Sequence changes in a nanobody designed against a bacterial chorismate mutase

Chorismate mutase target: MPLAPDACSNLDEIRTGMDAIDREIVALIARRVDYVRNAAKFKTSSANVAAPDRVAAVLKTRREWAEAAGLSGEVIEGLYRDLVSYSVSEEHKRWLELNPQG

Starting nanobody, numbered sequentially along the chain: QVQLVESGGGLVQPGGSLRLSCAASGFTSSINITNWYRQVPGQGLEWVTSIYKRGGTDYADSVKGRFTVSRDNPKSTVSLQMNSLKPEDTGVYYCMALAWEDGLTPHWGQGTQVTVSS

This is the structural model for those sequences.
């Protein structure tokens, strides 16, 4: 287990902590993409894949969560815009695999 | 009016090259992802490549190393350079855009025919 951020005594200990966290972040991103990809089987058309009302709600709540955590809501929302667009594109790929006629 | 128009298709011999273009118009903000798909005769739509707003690219295994996707942001154009073409690459090539201004719903072009035949 890496040291708490304020308990680190040098850059190596900081970097060990950052690396441990970044591994978890990447794994959670992969798991999130897997959930989004598995949503494709419940969609009836290509147009429904994105679910724009749901996406708007996601961005709003992640902004709120970021602010509650002491982060910039605008910066975190920007990260989620990239993440959501990537995962929706992955969902479209999956949807077309399941519905090859379009 | 949001519109995507593909161009550059044609007839080419095996081993040849083509460069496809996807010109986007009517978007008020940047496109987040442009995808290329192809409709191969007797098969469904097949994903070929993606290019992301931040410049990342991804390719289907069947085209990796032969195809290169690139973007010309001033012209709002995405290009697909297709080298070492094979008869299996024959199909109608479509670009598809996802943009936040449209809630990431797909906008499709009308397609351009690529025929690889001796």

All structures and outcomes here were computed rather than measured, and real binding may differ.

Round 1. The first change, T to S at position 105 in CDR3, left predicted binding about the same. Both side chains only grazed target A47 and A50, so the lost methyl group probably contributed little. The starting design remained the running best.

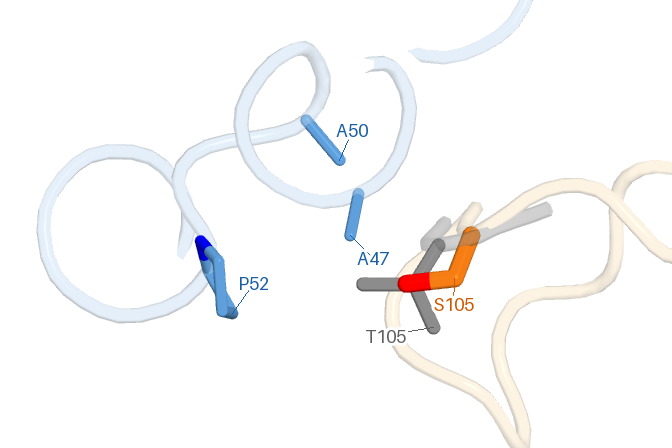
The change of T to S at position 105 near target A47, A50 and P52, with the old side chain gray, the new one orange and target residues blue. Throughout, dashed lines are the polar contacts of just the one model drawn; only those that persist from model to model count as bonds in the text.

Round 2. Changing I to L at position 33 in CDR1 was disfavored by the calculation. Isoleucine had packed against target S85, and leucine reached both S85 and S89. The contacts did not explain the decline, although the position may prefer the shape of isoleucine, which branches nearer the backbone. I33 was retained.

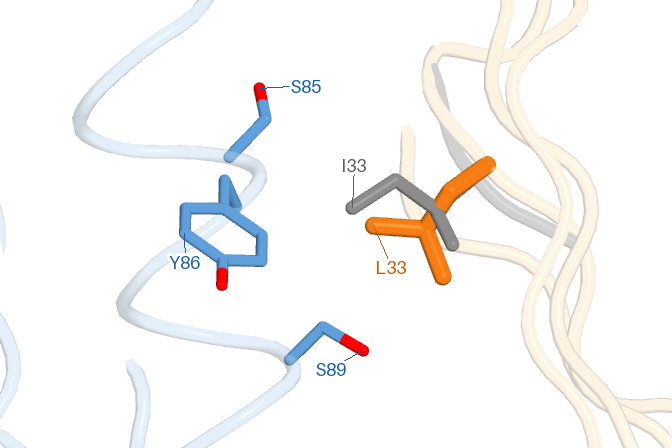
I to L at position 33, with target S85, Y86 and S89.

Round 3. P to I at position 106 in CDR3 was predicted to stabilize the complex. Proline had rested on target H92, whereas isoleucine lay against target A50, a small nonpolar partner well suited to an aliphatic side chain. Binder N32 and L98 gained packing on target S85 and V88, respectively. Binder R54 stopped packing on target D82, and binder D58 was no longer close to the like charge of target E90. The benefit may therefore have been partly indirect. This variant became the running best.

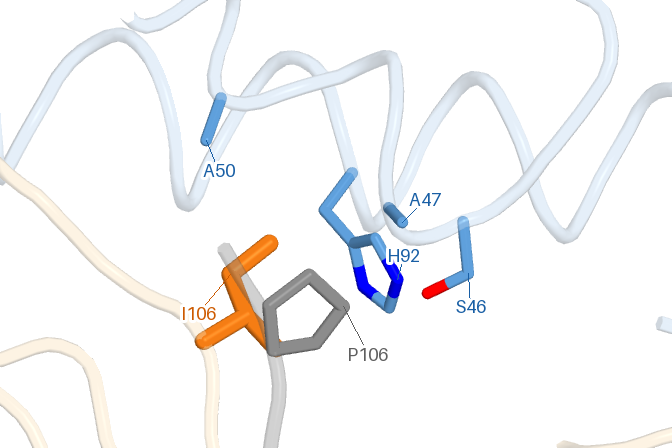
P to I at position 106, with target S46, A47, A50 and H92.

Round 4. With I changed to K at position 33, the design was far inferior by the score. No reliable bound arrangement emerged, so the contacts of lysine could not be assessed. A long, charged side chain was presumably a poor substitute for the compact one that had packed on target S85. The change was discarded.

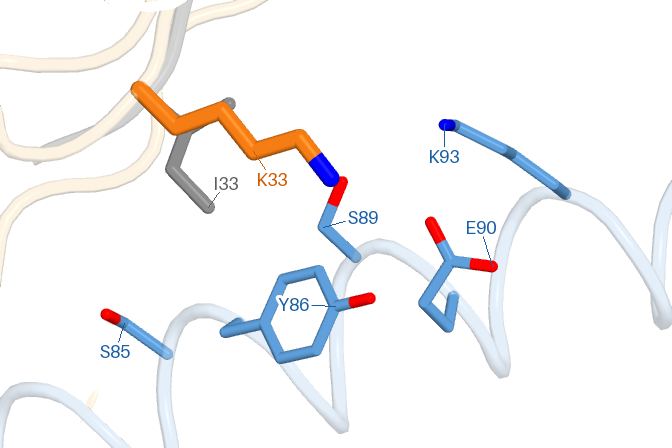
I to K at position 33, overlaid on the earlier design's pose, with target S85, Y86, S89, E90 and K93.

Round 5. The variant with L to M at position 104 in CDR3 was predicted to bind worse. Leucine had packed on target V84, S85 and V88, but methionine kept only S85. A new hydrogen bond from binder W100 to target S85 apparently did not make up for leaving the valines, and L104 stayed.

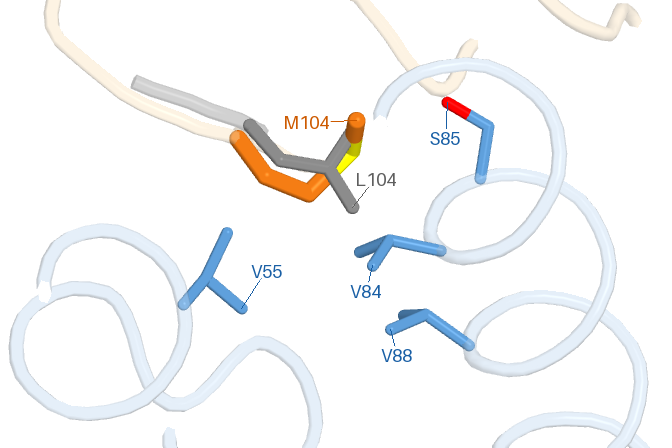
L to M at position 104, with target V55, V84, S85 and V88.

Round 6. L to N at position 104 was strongly disfavored by the calculation, and the nanobody could not be placed with confidence. Asparagine is similar to leucine in size but polar, making it a poor partner for target V84 and V88. Together with round 5, this suggested a need for both nonpolar character and a suitable shape. The running best was unchanged.

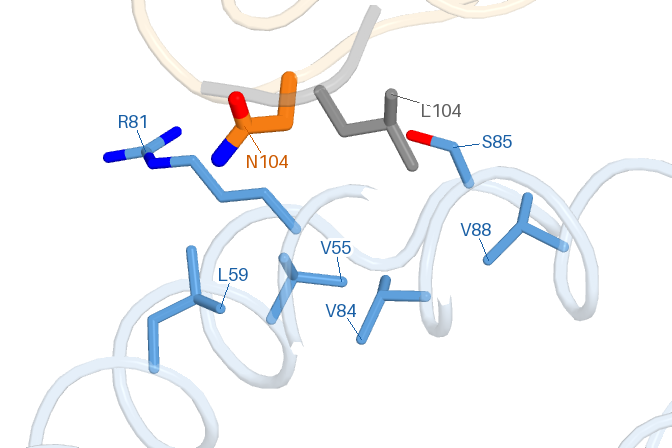
L to N at position 104, with target V55, L59, R81, V84, S85 and V88.

Round 7. Changing M to I at position 96 in CDR3 gave a design superior by the score. Both residues packed on target H92, and the differences lay elsewhere. Binder I33 gained packing on target S89, while binder Y37 packed on target K93 and binder S50 hydrogen bonded to it. Binder L45 lost its packing on target L96. The less flexible isoleucine may have helped seat the nanobody along this helix. The change was carried forward.

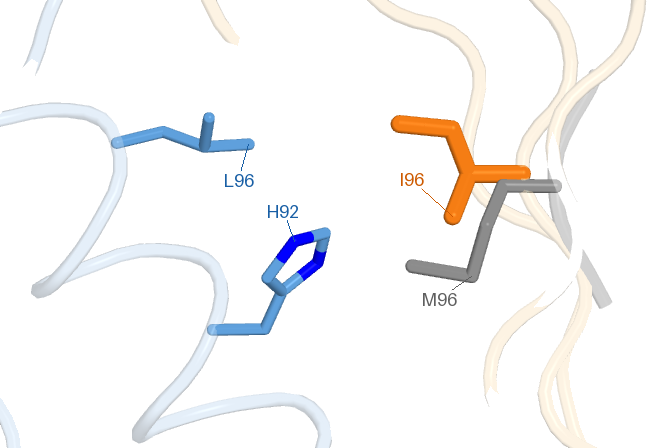
M to I at position 96, with target H92 and L96.

Round 8. W to T at position 100 in CDR3 was predicted to destabilize the complex greatly. Tryptophan had spanned target V55, L59, R81 and V84, whereas threonine made only a backbone hydrogen bond to R81. Binder L104 picked up target V55, and binder I33 lost target S89. The small side chain probably could not cover the largely nonpolar surface that the indole had buried. W100 was kept.

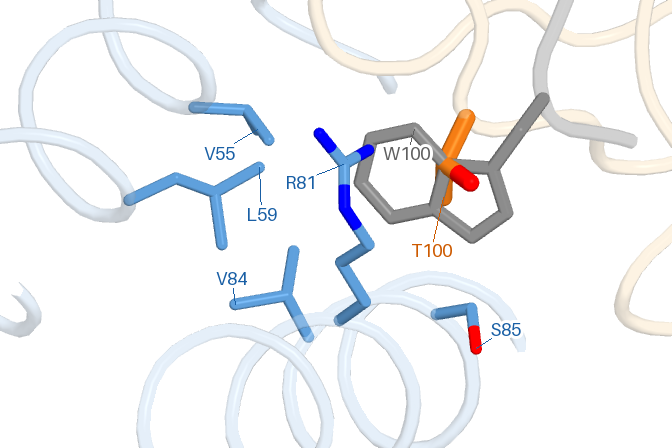
W to T at position 100, with target V55, L59, R81, V84 and S85.

Round 9. The calculation disfavored L to Q at position 98 in CDR3. Leucine had packed on target V88 and S89. Glutamine instead packed on target S85 and hydrogen bonded to its side chain and backbone, while binder W100 lost target V84 and binder L104 lost target S85. The new hydrogen bonds seemed insufficient to offset the lost packing, and the change was dropped.

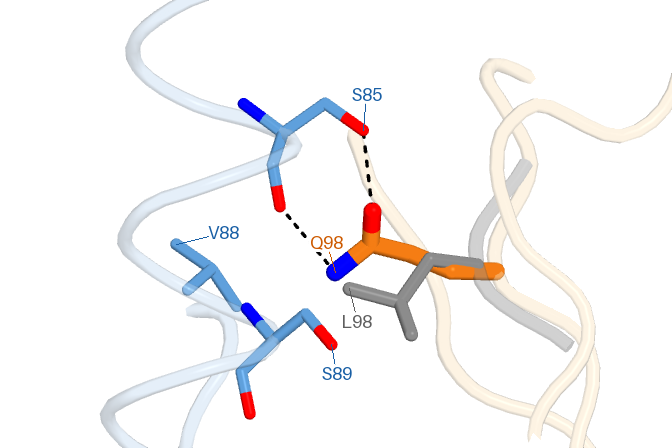
L to Q at position 98, with target S85, V88 and S89.

Round 10. D to E at position 58 in CDR2 made little difference to the calculation. Aspartate had no consistent partner in the running best, and the longer glutamate brought its negative charge near that of target E90. Any repulsion appeared to be tolerated, but the change was not adopted in this round.

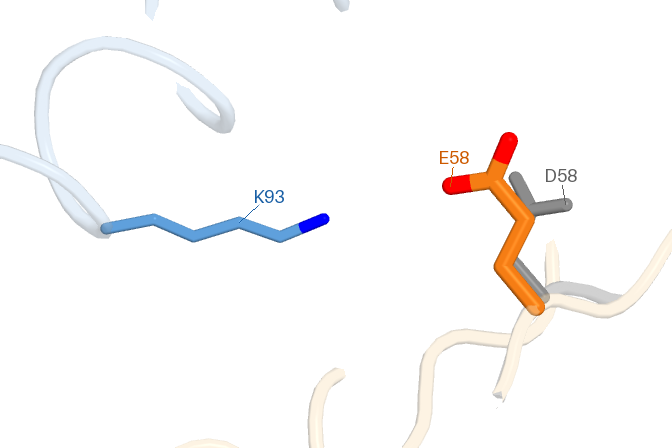
D to E at position 58, with target K93.

Round 11. Three changes were combined: S to G at position 29 in CDR1, D to E at position 58, and L to I at position 98. The variant was predicted to bind better. Position 29 had no steady contact before or after, and binder E58 again approached target E90. The packing at position 98 shifted from target V88 and S89 to S85 and S89. Binder N32 gained a hydrogen bond to target D82, while binder W100 lost target V84. Since E58 alone had been neutral, the other changes were likelier contributors, but neither was isolated. All three entered the running best.

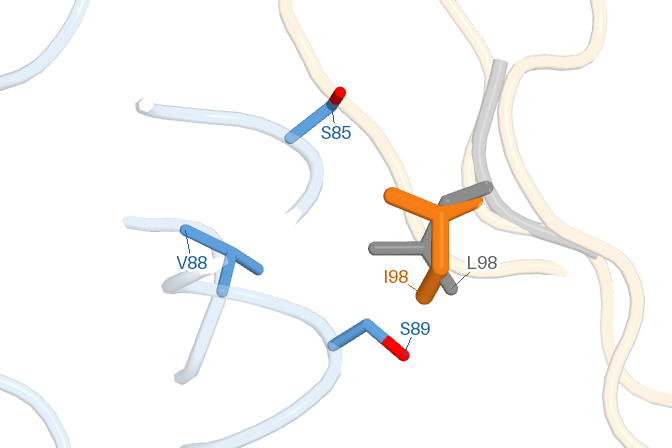
L to I at position 98, with target S85, V88 and S89.

Round 12. Y to F at position 52 in CDR2, W to T at position 100 and I to P at position 106 together gave a design far inferior by the score. Phenylalanine packed on target Y86, which tyrosine had only brushed. However, threonine kept target R81 without V55 or L59, and proline kept target H92 without V49 or A50. Binder N32 lost its hydrogen bonds to target D82 and S85. Rounds 3 and 8 suggested that positions 106 and 100 both contributed to the decline, leaving the effect of F52 unknown. None of the changes was kept.

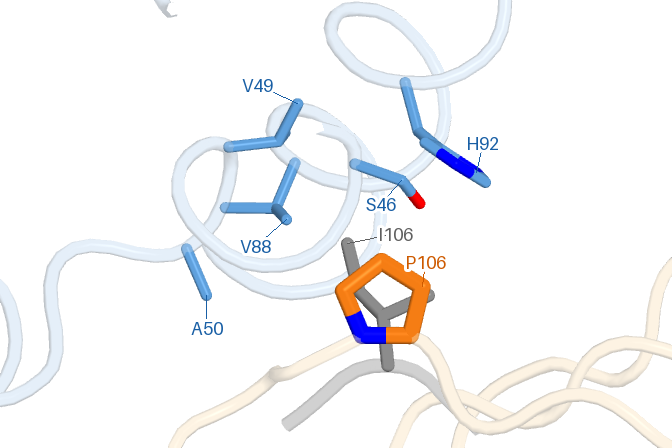
I to P at position 106, with target S46, V49, A50, V88 and H92.

Round 13. After a change of W to D at position 100, the nanobody was predicted to bind far worse. Aspartate formed a salt bridge with target R81 but gave up the packing on V55, L59 and R81. Binder R54 replaced binder K53 in pairing with target D82, and binder E58 paired with target K93. As in round 8, polar interactions did not appear to replace a large nonpolar surface. W100 remained.

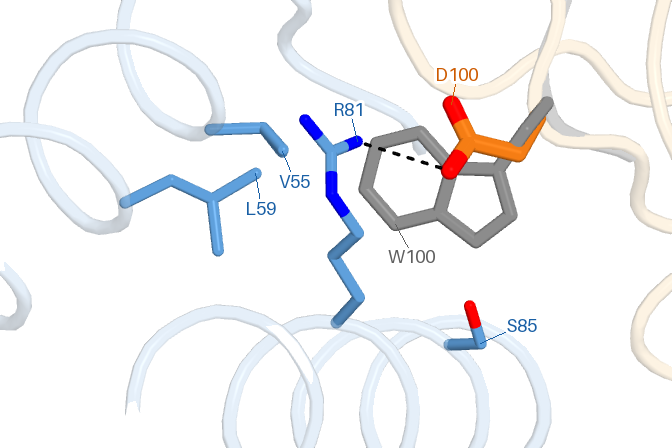
W to D at position 100, with target V55, L59, R81 and S85.

Round 14. The combination of I to L at position 98, T to N at position 105 and I to A at position 106 was strongly disfavored by the calculation. Leucine returned to target V88 and S89, and position 105 remained barely engaged. Alanine packed on target H92 but fell short of V49 and A50. Binder N32 and K53 lost their interactions with target D82, and framework residue W108 lost its hydrogen bond to target S46. Shortening residue 106 was a plausible cause, though not an isolated one. The set was rejected.

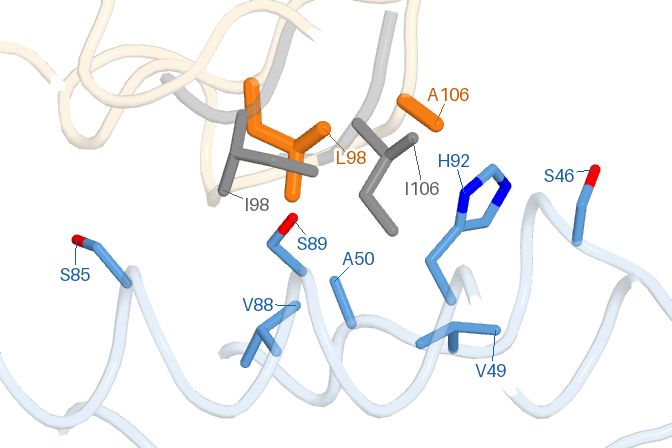
I to A at position 106 and I to L at position 98, with target S46, V49, A50, S85, V88, S89 and H92.

Round 15. N to L at position 35 in CDR1 was predicted to destabilize the complex substantially. Asparagine had hydrogen bonded to target S89, which a leucine side chain cannot do, and the new residue packed on target K93 instead. Binder S50 lost its hydrogen bond to target K93, and binder I98 and L104 lost target S85 and V84, respectively. The bond from N35 may have helped align these surrounding contacts. N35 was retained.

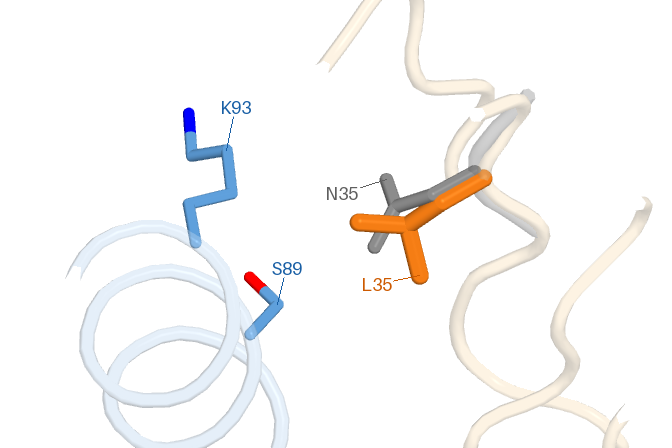
N to L at position 35, with target S89 and K93.

Round 16. A variant with N to R at position 32 in CDR1, K to R at position 53 in CDR2 and I to A at position 106 was far inferior by the score. Binder R32 still packed on target S85 but traded the hydrogen bonds to D82 and S85 for a salt bridge with D82. Binder R53 lost the lysine's salt bridge to that same aspartate. Binder A106 made no lasting contact, and binder W108 left target S46. Alanine at 106 was shared with round 14, but the effects could not be separated. The running best stood.

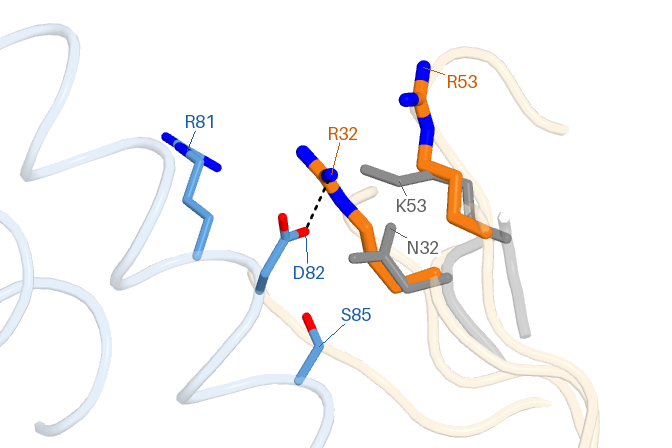
N to R at position 32 and K to R at position 53, with target R81, D82 and S85.

Round 17. I to M at position 33, K to R at position 53 and L to Y at position 104 were together predicted to make binding far worse. The original residues had packed on target S89, paired with target D82, and covered target V84, S85 and V88, respectively. The variant had no trustworthy pose, so contacts offered no explanation, although positions 33 and 104 had both been sensitive to single changes. It was set aside.

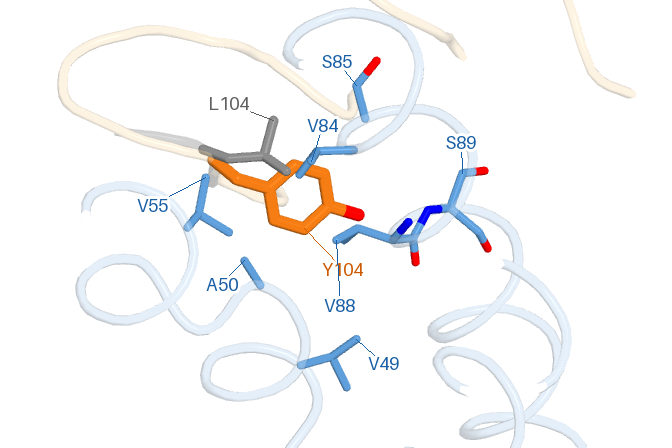
L to Y at position 104, overlaid on the earlier design's pose, with target V49, A50, V55, V84, S85, V88 and S89.

Round 18. The calculation strongly disfavored N to S at position 35. Serine lost the hydrogen bond to target S89 and found no other steady partner. Binder I33 also left target S89, and binder Y37 and S50 left target K93. Taken with round 15, this suggested that the position needed both a polar group and enough length to reach S89. The change was not kept.

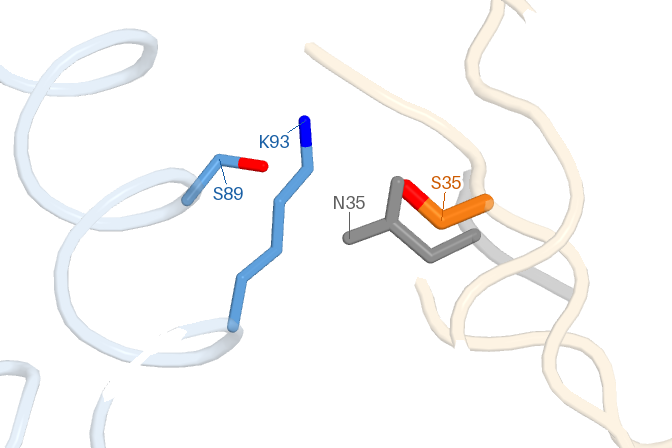
N to S at position 35, with target S89 and K93.

The best design overall came from round 11. It carried G29, E58, I96, I98 and I106, had a confidently predicted interface, and was far superior to the starting design by the score.

Final nanobody: QVQLVESGGGLVQPGGSLRLSCAASGFTGSINITNWYRQVPGQGLEWVTSIYKRGGTEYADSVKGRFTVSRDNPKSTVSLQMNSLKPEDTGVYYCIAIAWEDGLTIHWGQGTQVTVSS

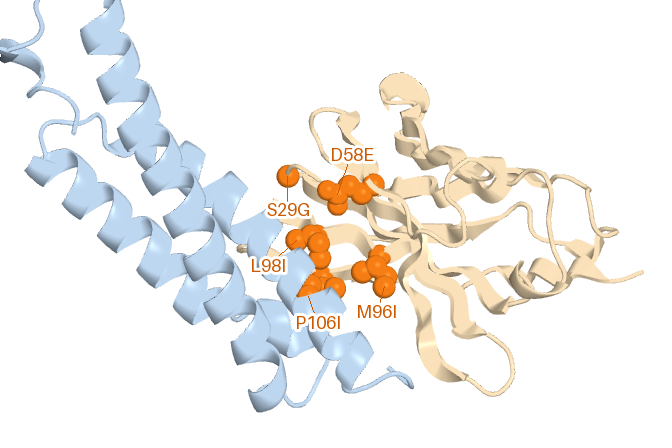
The final complex, with the target pale blue, the nanobody pale orange and side chains that differ from the start shown as orange spheres.

For this target, the predictions favored nonpolar CDR3 side chains fitted against its helices. These were a large aromatic W100 over target V55, L59 and R81, L104 on target V84, S85 and V88, and I106 reaching target V49, A50 and H92. Branched aliphatic residues also suited binder position 96, against target H92, and positions 33 and 98, around target S85 and S89. The clearest polar requirement was binder N35, hydrogen bonded to target S89. Binder N32 and K53 engaged target D82, and framework residues Y37, W47 and W108 covered target H92, K93 and L96, but none of these was tested alone. Binder positions 58 and 105 tolerated conservative changes. The predictions argued against shrinking residue 100 and, less directly, residue 106, against replacing N35 with a shorter or nonpolar residue, and against altering the shape of I33 or L104. They also disfavored polar or charged side chains at binder positions 33, 98, 100 and 104, even where a new hydrogen bond or salt bridge formed.